The starting design is a nanobody that lays its three CDR loops across the helices of FAM136A, a protein from flowering plants.

Target: MDHAGSMEERIVADRIRKKLEEVNVAAHKHLEGVQDHVNFTLQKEYFKCAHDCFDRRRTQEGITSCVENCGVPALSANNVVETEMAKFQERLNRSLMVCQDKFEAAKLQKMKTDATNELESCVNRSIDDSIRVLPHLVEQIKSTINMK

Starting nanobody: EVQLVESGGGLVQPGGSLRLSCAASGRISVIFAMAWYRQAPGKGRELVAGITLAGRTAYADSVKGRFTISRDNAKNTLYLQMNSLRPEDTAVYYCAASQDLDLDLDSASESDWDYWGQGTLVTVSS

The two are predicted to dock like this:
Amino acid sequence: MDHAGSMEERIVADRIRKKLEEVNVAAHKHLEGVQDHVNFTLQKEYFKCAHDCFDRRRTQEGITSCVENCGVPALSANNVVETEMAKFQERLNRSLMVCQDKFEAAKLQKMKTDATNELESCVNRSIDDSIRVLPHLVEQIKSTINMK
Amino acid sequence: EVQLVESGGGLVQPGGSLRLSCAASGRISVIFAMAWYRQAPGKGRELVAGITLAGRTAYADSVKGRFTISRDNAKNTLYLQMNSLRPEDTAVYYCAASQDLDLDLDSASESDWDYWGQGTLVTVSS
């Protein structure tokens, strides 16, 4: 059993795993403002809107319908975030698929150490490129849900 | 921390079909390989099928032509379509995932997988 070769491969794999975690951390960081907006600002607006639904000119059914409509902005904002982050995940996955394909091809023509180093370089570039997109994606989300 | 949650197990008659699902937690989770394992009473876990991010698959000989593995990369969700079920397919089915880009599905052992689900029971009986 080749545990010595496995140790070097494990070291590279651990670096790649650490790099992959960087995108999770970055996404959470950039979305903090949007999450805060939904949890505080839109929630505050929901309660203000719902408060105003209680009007003696409305029936009880009318009040219930009015209150239900007050929740639409927060629901819509969550749907926008979910949709855009799914697109981001898909783009990242496609970029990493390319890295996997290149790695498999390189194993056929190169020493394994060279192919592994190129794999790590490809992954690092894909992750760094994706992280650079995050602030722009978040600004698009903010615009779509009418944050400033 | 990635969490895997299986669903879709149940009781089915021989010759029937069942579709298993496994959802990975977290919106930004890069999972390069996923697999289904199964464990029948009194036996060890065995690989049923595996699939990589790029779509390469591997199947145990006992399920080739009857089971189809697939994944939705955007949702990090794994599926197993099980057709022509037999009593020997009765087992607890476990979802497994790895963040190892160079995991070899054909030689993977239980220790190669980073995350495991709790399992879903499939019973094939009259």
């Amino acid at each position: 059993m080749d545990h010595a070769g496995s140790m070097e491969e494990r070291i590279v794999a651990d670096r790649i795993r650490k790099k992959l975690e960087e995108v999770n951390v970055a996404a959470h960081k950039h979305l903090e403002g949007v999450q805060d907006h939904v949890n505080f600002t839109l929630q505050k607006e929901y309660f203000k809107c719902a408060h105003d639904c209680f009007d003696r000119r409305r029936t009880q059914e009318g009040i219930t319908s009015c209150v239900e409509n007050c929740g639409v902005p927060a629901l819509s904002a969550n749907n926008v975030v979910e949709t855009e982050m799914a697109k981001f995940q898909e783009r990242l996955n496609r970029s990493l698929m390319v890295c996997q394909d290149k790695f498999e091809a390189a194993k056929l023509q190169k020493m394994k150490t060279d192919a592994t180093n190129e794999l790590e370089s490809c992954v690092n570039r894909s992750i760094d490129d994706s992280i650079r997109v995050l602030p722009h994606l978040v600004e698009q989300i903010k615009s779509t849900i009418n944050m400033k | 921390e990635v969490q895997l949650v299986e669903s879709g197990g149940g009781l089915v008659q021989p010759g029937g079909s069942l579709r298993l699902s496994c959802a990975a937690s977290g919106r930004i989770s890069v999972i390069f390989a996923m697999a289904w394992y199964r464990q029948a009473p009194g036996k060890g876990r065995e690989l049923v099928a595996g699939i990589t991010l790029a779509g390469r698959t591997a199947y145990a000989d006992s399920v080739k032509g009857r089971f189809t593995i697939s994944r939705d990369n955007a949702k990090n969700t794994l599926y197993l379509q099980m057709n022509s079920l037999r009593p020997e397919d009765t087992a607890v089915y476990y979802c497994a995932a790895s963040q190892d880009l160079d995991l070899d599905l054909d030689s993977a052992s239980e220790s190669d997988w980073d995350y495991w689900g709790q399992g879903t029971l499939v019973t094939v009986s009259s």

Numbering is sequential along each chain, with no antibody scheme applied. In CDR1, I28, V30 and F32 cover a hydrophobic strip that includes target L20, V23, F88, L92 and L96. In CDR2, L53 rests against target N93, L96 and M97. In CDR3, L101 meets target I16 and L119, while D114 forms a salt bridge with target R17. All structures and outcomes here are computed, and none is measured experimentally.

## Positions 30 and 53

What happens with V to I at position 30 and L to M at position 53? The mutant scores level with the start. I30 keeps valine's partners, target L20, L92 and L96. M53 holds target N93 and M97 but loses L96, and binder L101 leaves target I16. Both swaps preserve hydrophobic character, and neither is kept.

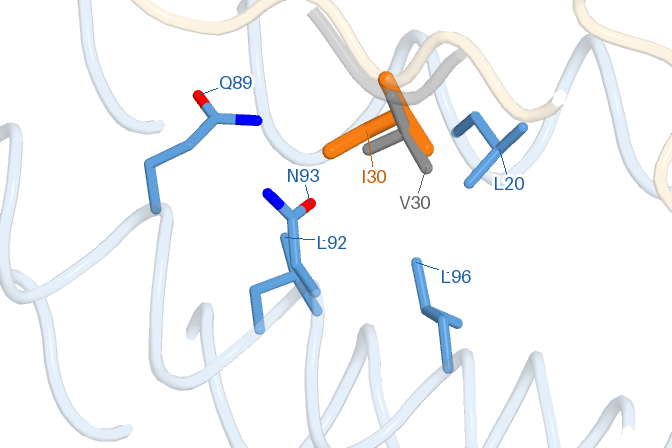
V to I at position 30, with the old side chain gray, the new one orange, and target residues, including L20, L92 and L96, blue. Each close-up shows one of several predicted models, with close polar atoms joined by dashes; the text follows the consensus of the predictions, so the two can differ.

## Position 102

How about D to F at position 102? This is a predicted gain, and the mutant becomes the incumbent, the design to beat. Aspartate touches only target F103, whereas phenylalanine also reaches E9, V12, A13, T116 and L119. A ring probably suits this largely nonpolar patch better than a charge does, even though binder L101 loses target I16.

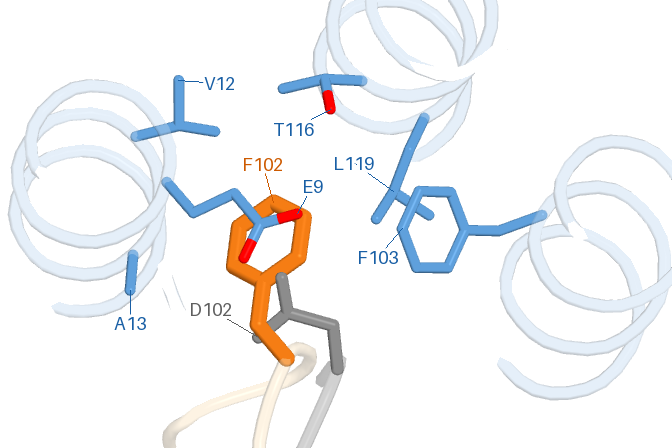
D to F at position 102, with target V12, A13, F103 and L119.

## Position 28

Does I to M at position 28 matter? Predicted binding is about unchanged, so the incumbent stays. Methionine trades target V23 for Q89 while keeping M85, F88 and the backbone hydrogen bond to N24. One hydrophobic side chain apparently stands in for another.

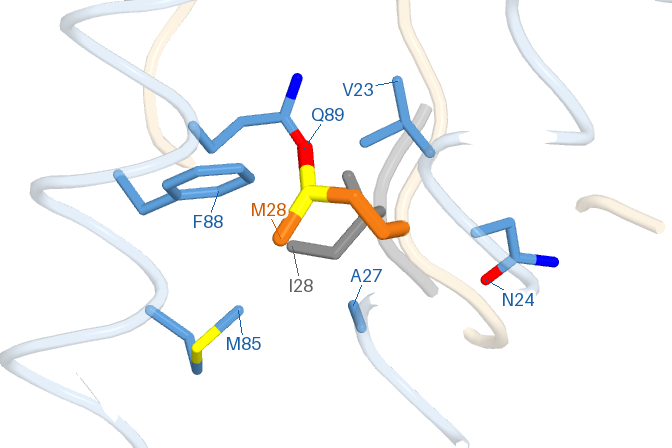
I to M at position 28, with target V23, N24, M85 and F88.

## Position 109

What does S to R at position 109 do? The mutant ties with the incumbent and is set aside. This CDR3 serine only grazes target M1, and arginine finds no lasting partner, suggesting a peripheral position. Binder F32 also loses a contact with target I16.

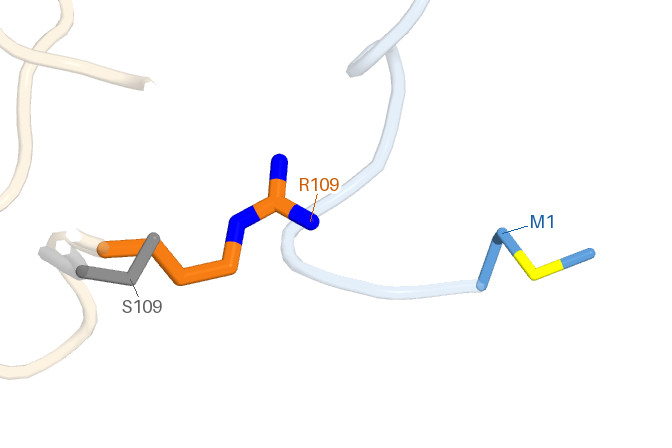
S to R at position 109, with target M1.

## Position 27

And R to K at position 27? By the model, it is about as likely to bind, and arginine stays. Where arginine brushes target Q89, lysine touches N24 and forms a salt bridge with E21. However, binder F32 loses target L20 and binder L53 loses target N93, which may offset the new pairing.

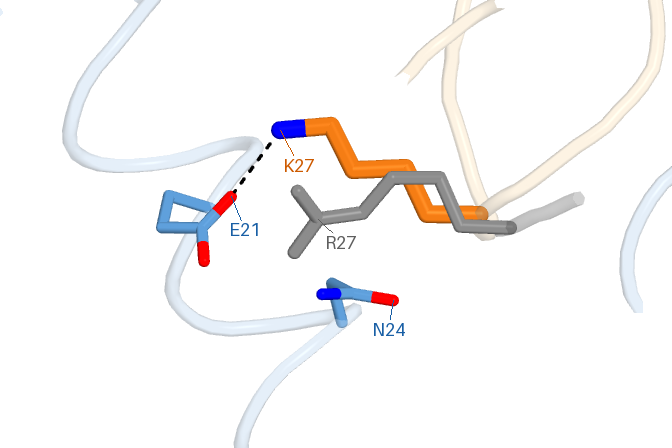
R to K at position 27, with target E21 and N24.

## Position 31

What should we expect from I to L at position 31? The mutant scores above the incumbent and replaces it. Neither side chain makes steady contact with the target, so the effect is probably indirect, perhaps through the shape of CDR1. Hydrogen bonds appear from the binder's L53 backbone to target Q100 and from framework N76 to target N93. Meanwhile, binder I28 loses target M85, and F32 loses target I16 and L20.

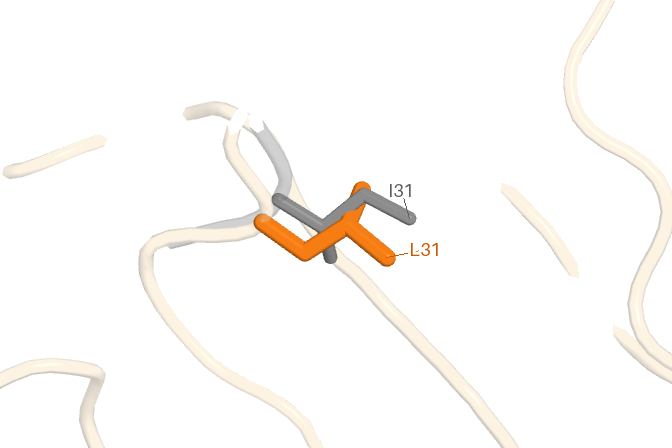
I to L at position 31, with no target residue near enough to draw.

## Positions 27 and 28

How does R to N at position 27 fare alongside I to S at position 28? The pair is predicted to impair binding and is dropped. In the incumbent, R27 forms a salt bridge with target E21; asparagine instead hydrogen-bonds to target N24 and H28. Serine keeps target V23, loses F88, and shifts its backbone bond from N24 to Q89. Binder N76 also loses its bond. The missing charge, the reduced hydrophobic cover, or both could be responsible.

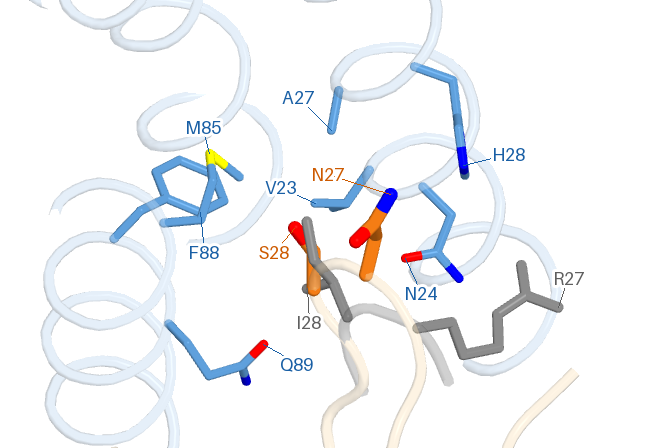
R to N at position 27 and I to S at position 28, with target N24, H28 and F88.

## Position 101

What follows from L to R at position 101? The predicted loss is large, and leucine stays. Arginine still touches target L119 and adds Q100, but binder L53 and A54 both lose their backbone bonds to target Q100, and L53 leaves target L96. A long, charged side chain in this nonpolar spot plausibly disturbs CDR2's hold as well.

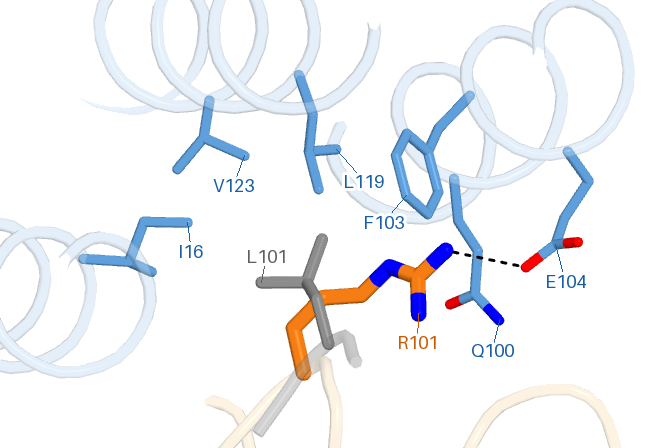
L to R at position 101, with target I16, Q100 and L119.

## Positions 28 and 30

What if I to L at position 28 accompanies V to H at position 30? The mutant scores about the same and is not kept. Leucine gives up target V23 but retains F88 and reaches M85 and Q89. Histidine keeps target L20 and exchanges L92 and L96 for V23 and hydrogen bonds to N24 and Q89. Binder R27 switches its salt bridge from target E21 to E82. These exchanges may roughly cancel.

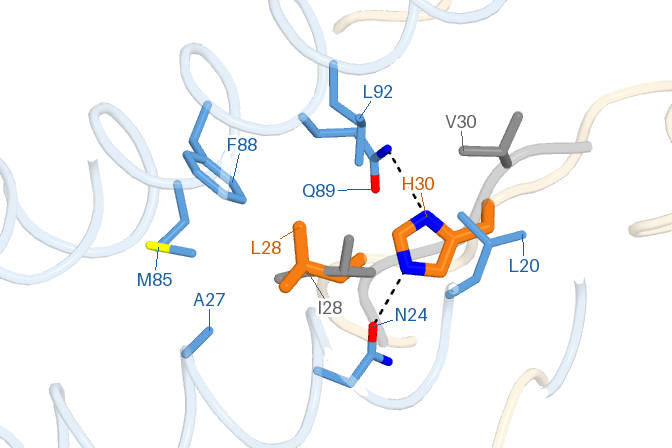
I to L at position 28 and V to H at position 30, with target L20, N24, F88 and Q89.

## Position 28, glutamine

Where does I to Q at position 28 land? It scores below the incumbent. Glutamine keeps the backbone bond to target N24 and touches M85, but loses V23 and F88. The hydrogen bonds from binder L53 and N76 also go. A polar amide seems a poor match for this greasy surface.

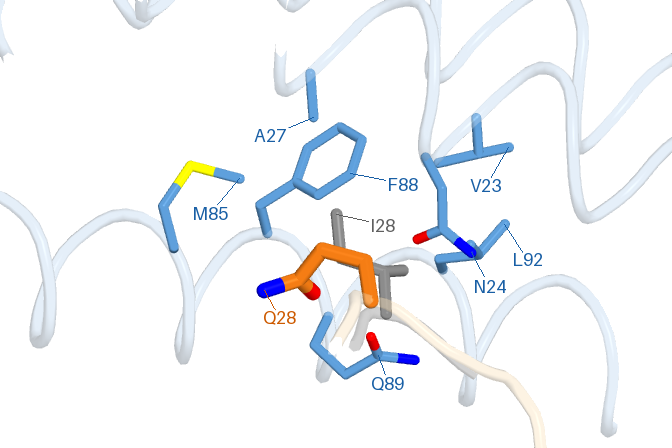
I to Q at position 28, with target V23, M85 and F88.

## Positions 29 and 114

What comes of S to Y at position 29 with D to Q at position 114? Together they are predicted to destabilize the complex, so neither is kept. Tyrosine preserves the backbone bond to target Q89. Neutral glutamine cannot sustain the salt bridge with target R17, and binder R27 loses its own with target E21. Lost charge pairing is a plausible cause, though the swaps are not tested separately.

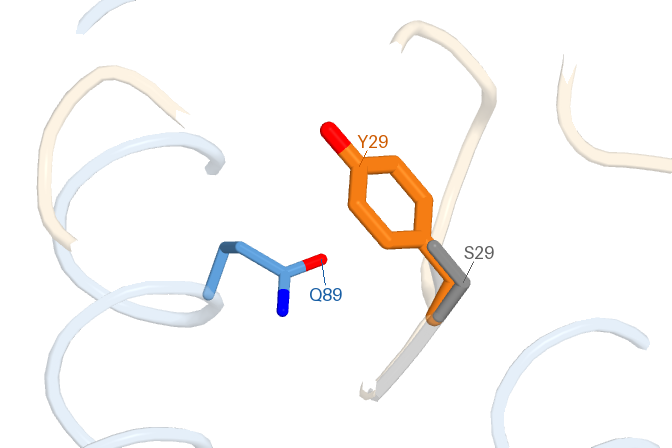
S to Y at position 29, with target Q89.

## Position 28, histidine

And I to H at position 28? This mutant is less likely to bind, by the model, and isoleucine remains. Histidine touches target M85 but gives up V23, F88 and the backbone bond to N24. Binder L53 and N76 again lose their hydrogen bonds. Bulk apparently cannot replace hydrophobic character here.

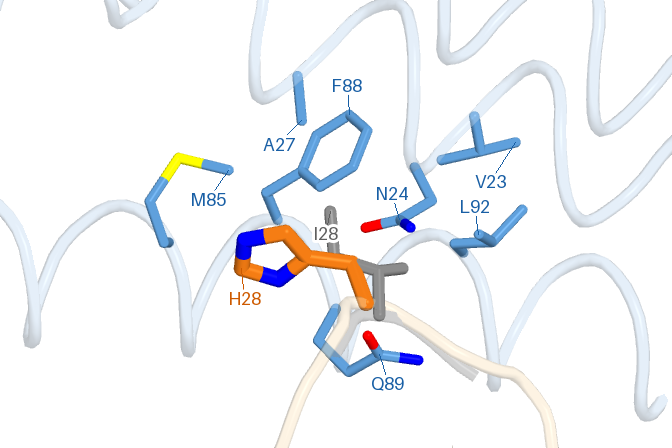
I to H at position 28, with target V23, N24, M85 and F88.

## Position 100

How does the complex respond to D to K at position 100? The mutant scores far below the incumbent. Aspartate only skims target A13 and R17, and lysine has no steady partner. Binder F102 loses target A13, and L53 loses its bond to target Q100. Aspartate's light contacts hardly explain so large an effect, but a positive charge near target R17 may repel the loop.

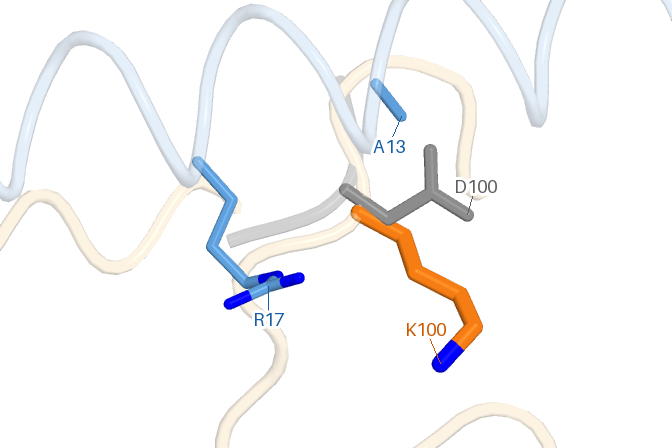
D to K at position 100, with target A13 and R17.

## Position 102, isoleucine

What about F to I at position 102? The prediction is a draw, and phenylalanine stays. Isoleucine retains target E9, A13 and F103 and adds R10, but loses V12, T116 and L119. New hydrogen bonds, from binder T52 to target E104 and from the binder's L101 backbone to target Q100, may compensate for the smaller hydrophobic side chain.

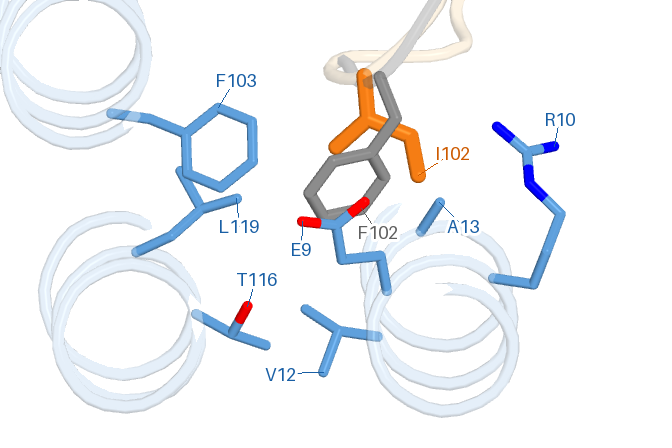
F to I at position 102, with target E9, R10, A13 and F103.

## Position 56

Does R to S at position 56 change anything? There is no clear predicted gain or loss, so the incumbent stands. This CDR2 arginine only just reaches target E104, and serine holds nothing steadily. Binder I28 regains target M85 while L53 loses its bond to target Q100, so losing that bond need not be costly.

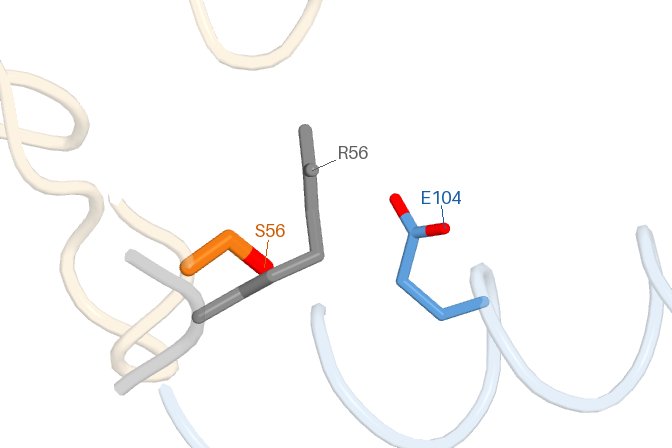
R to S at position 56, with target E104.

## Positions 54 and 102

What if A to S at position 54 joins F to I at position 102? The mutant scores on a par with the incumbent and is not kept. Serine preserves alanine's contacts with target Q100, touches D101 and hydrogen-bonds to E104. Isoleucine again trades target V12, T116 and L119 for R10. Since that swap alone is also neutral, serine's extra contacts seem to add little.

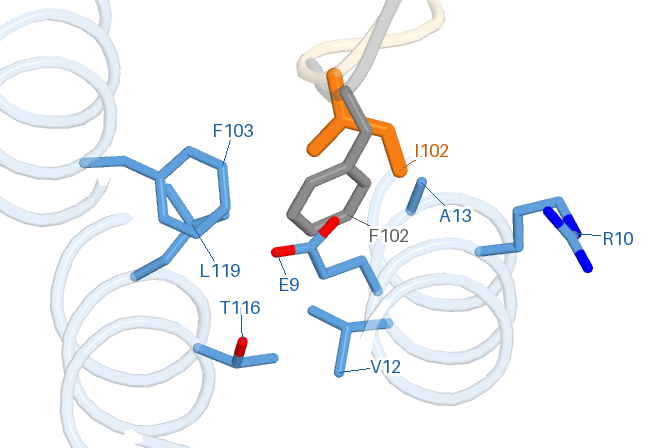
F to I at position 102, with target R10, V12, F103 and L119.

## Positions 29 and 101

How do S to K at position 29 and L to P at position 101 fare together? They are predicted to improve binding, making this mutant the incumbent. Lysine keeps the backbone bond to target Q89. Proline retains target L119 and adds I16 and a backbone bond to Q100. Elsewhere, binder F32 reaches target Q100, T52 bonds to target E104, and Q99 meets target L20. Proline's compact ring may hold CDR3 in a suitable shape, but neither swap can be credited alone.

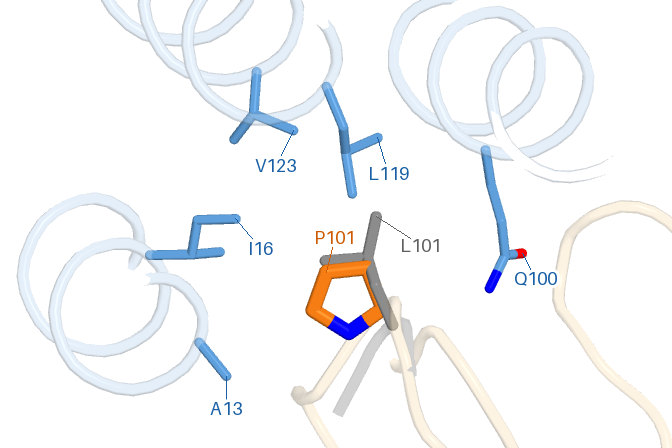
L to P at position 101, with target I16, Q100 and L119.

## What the target wants

That mutant is the best overall and scores far above the start. It carries S to K at position 29, I to L at position 31, L to P at position 101 and D to F at position 102.

Final nanobody: EVQLVESGGGLVQPGGSLRLSCAASGRIKVLFAMAWYRQAPGKGRELVAGITLAGRTAYADSVKGRFTISRDNAKNTLYLQMNSLRPEDTAVYYCAASQDPFLDLDSASESDWDYWGQGTLVTVSS

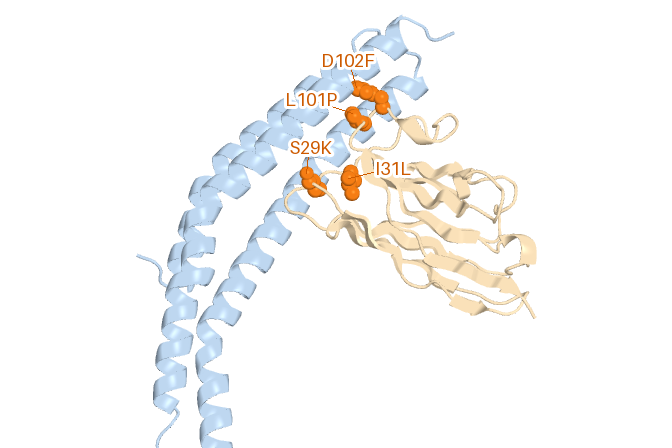
The final complex, with the target pale blue, the binder pale orange, and side chains that differ from the start as orange spheres.

The predictions favor hydrophobic cover in two regions. In the first, binder position 28 needs a nonpolar side chain such as isoleucine or methionine against target F88, while V30, F32 and L53 gather around target L96. In the second, position 102 suits phenylalanine or isoleucine against target A13 and F103, and position 101 suits leucine or proline against target L119, with proline tested only alongside K29. Leucine is preferred to isoleucine at position 31, despite making no steady contact.

Around these regions, the modelled interface holds hydrogen bonds to target N24, Q89, N93 and Q100, many from the binder's backbone, and keeps binder D100 and D114 near target R17. The predictions argue against polar side chains at position 28 and, most strongly, against lysine at position 100 or arginine at position 101.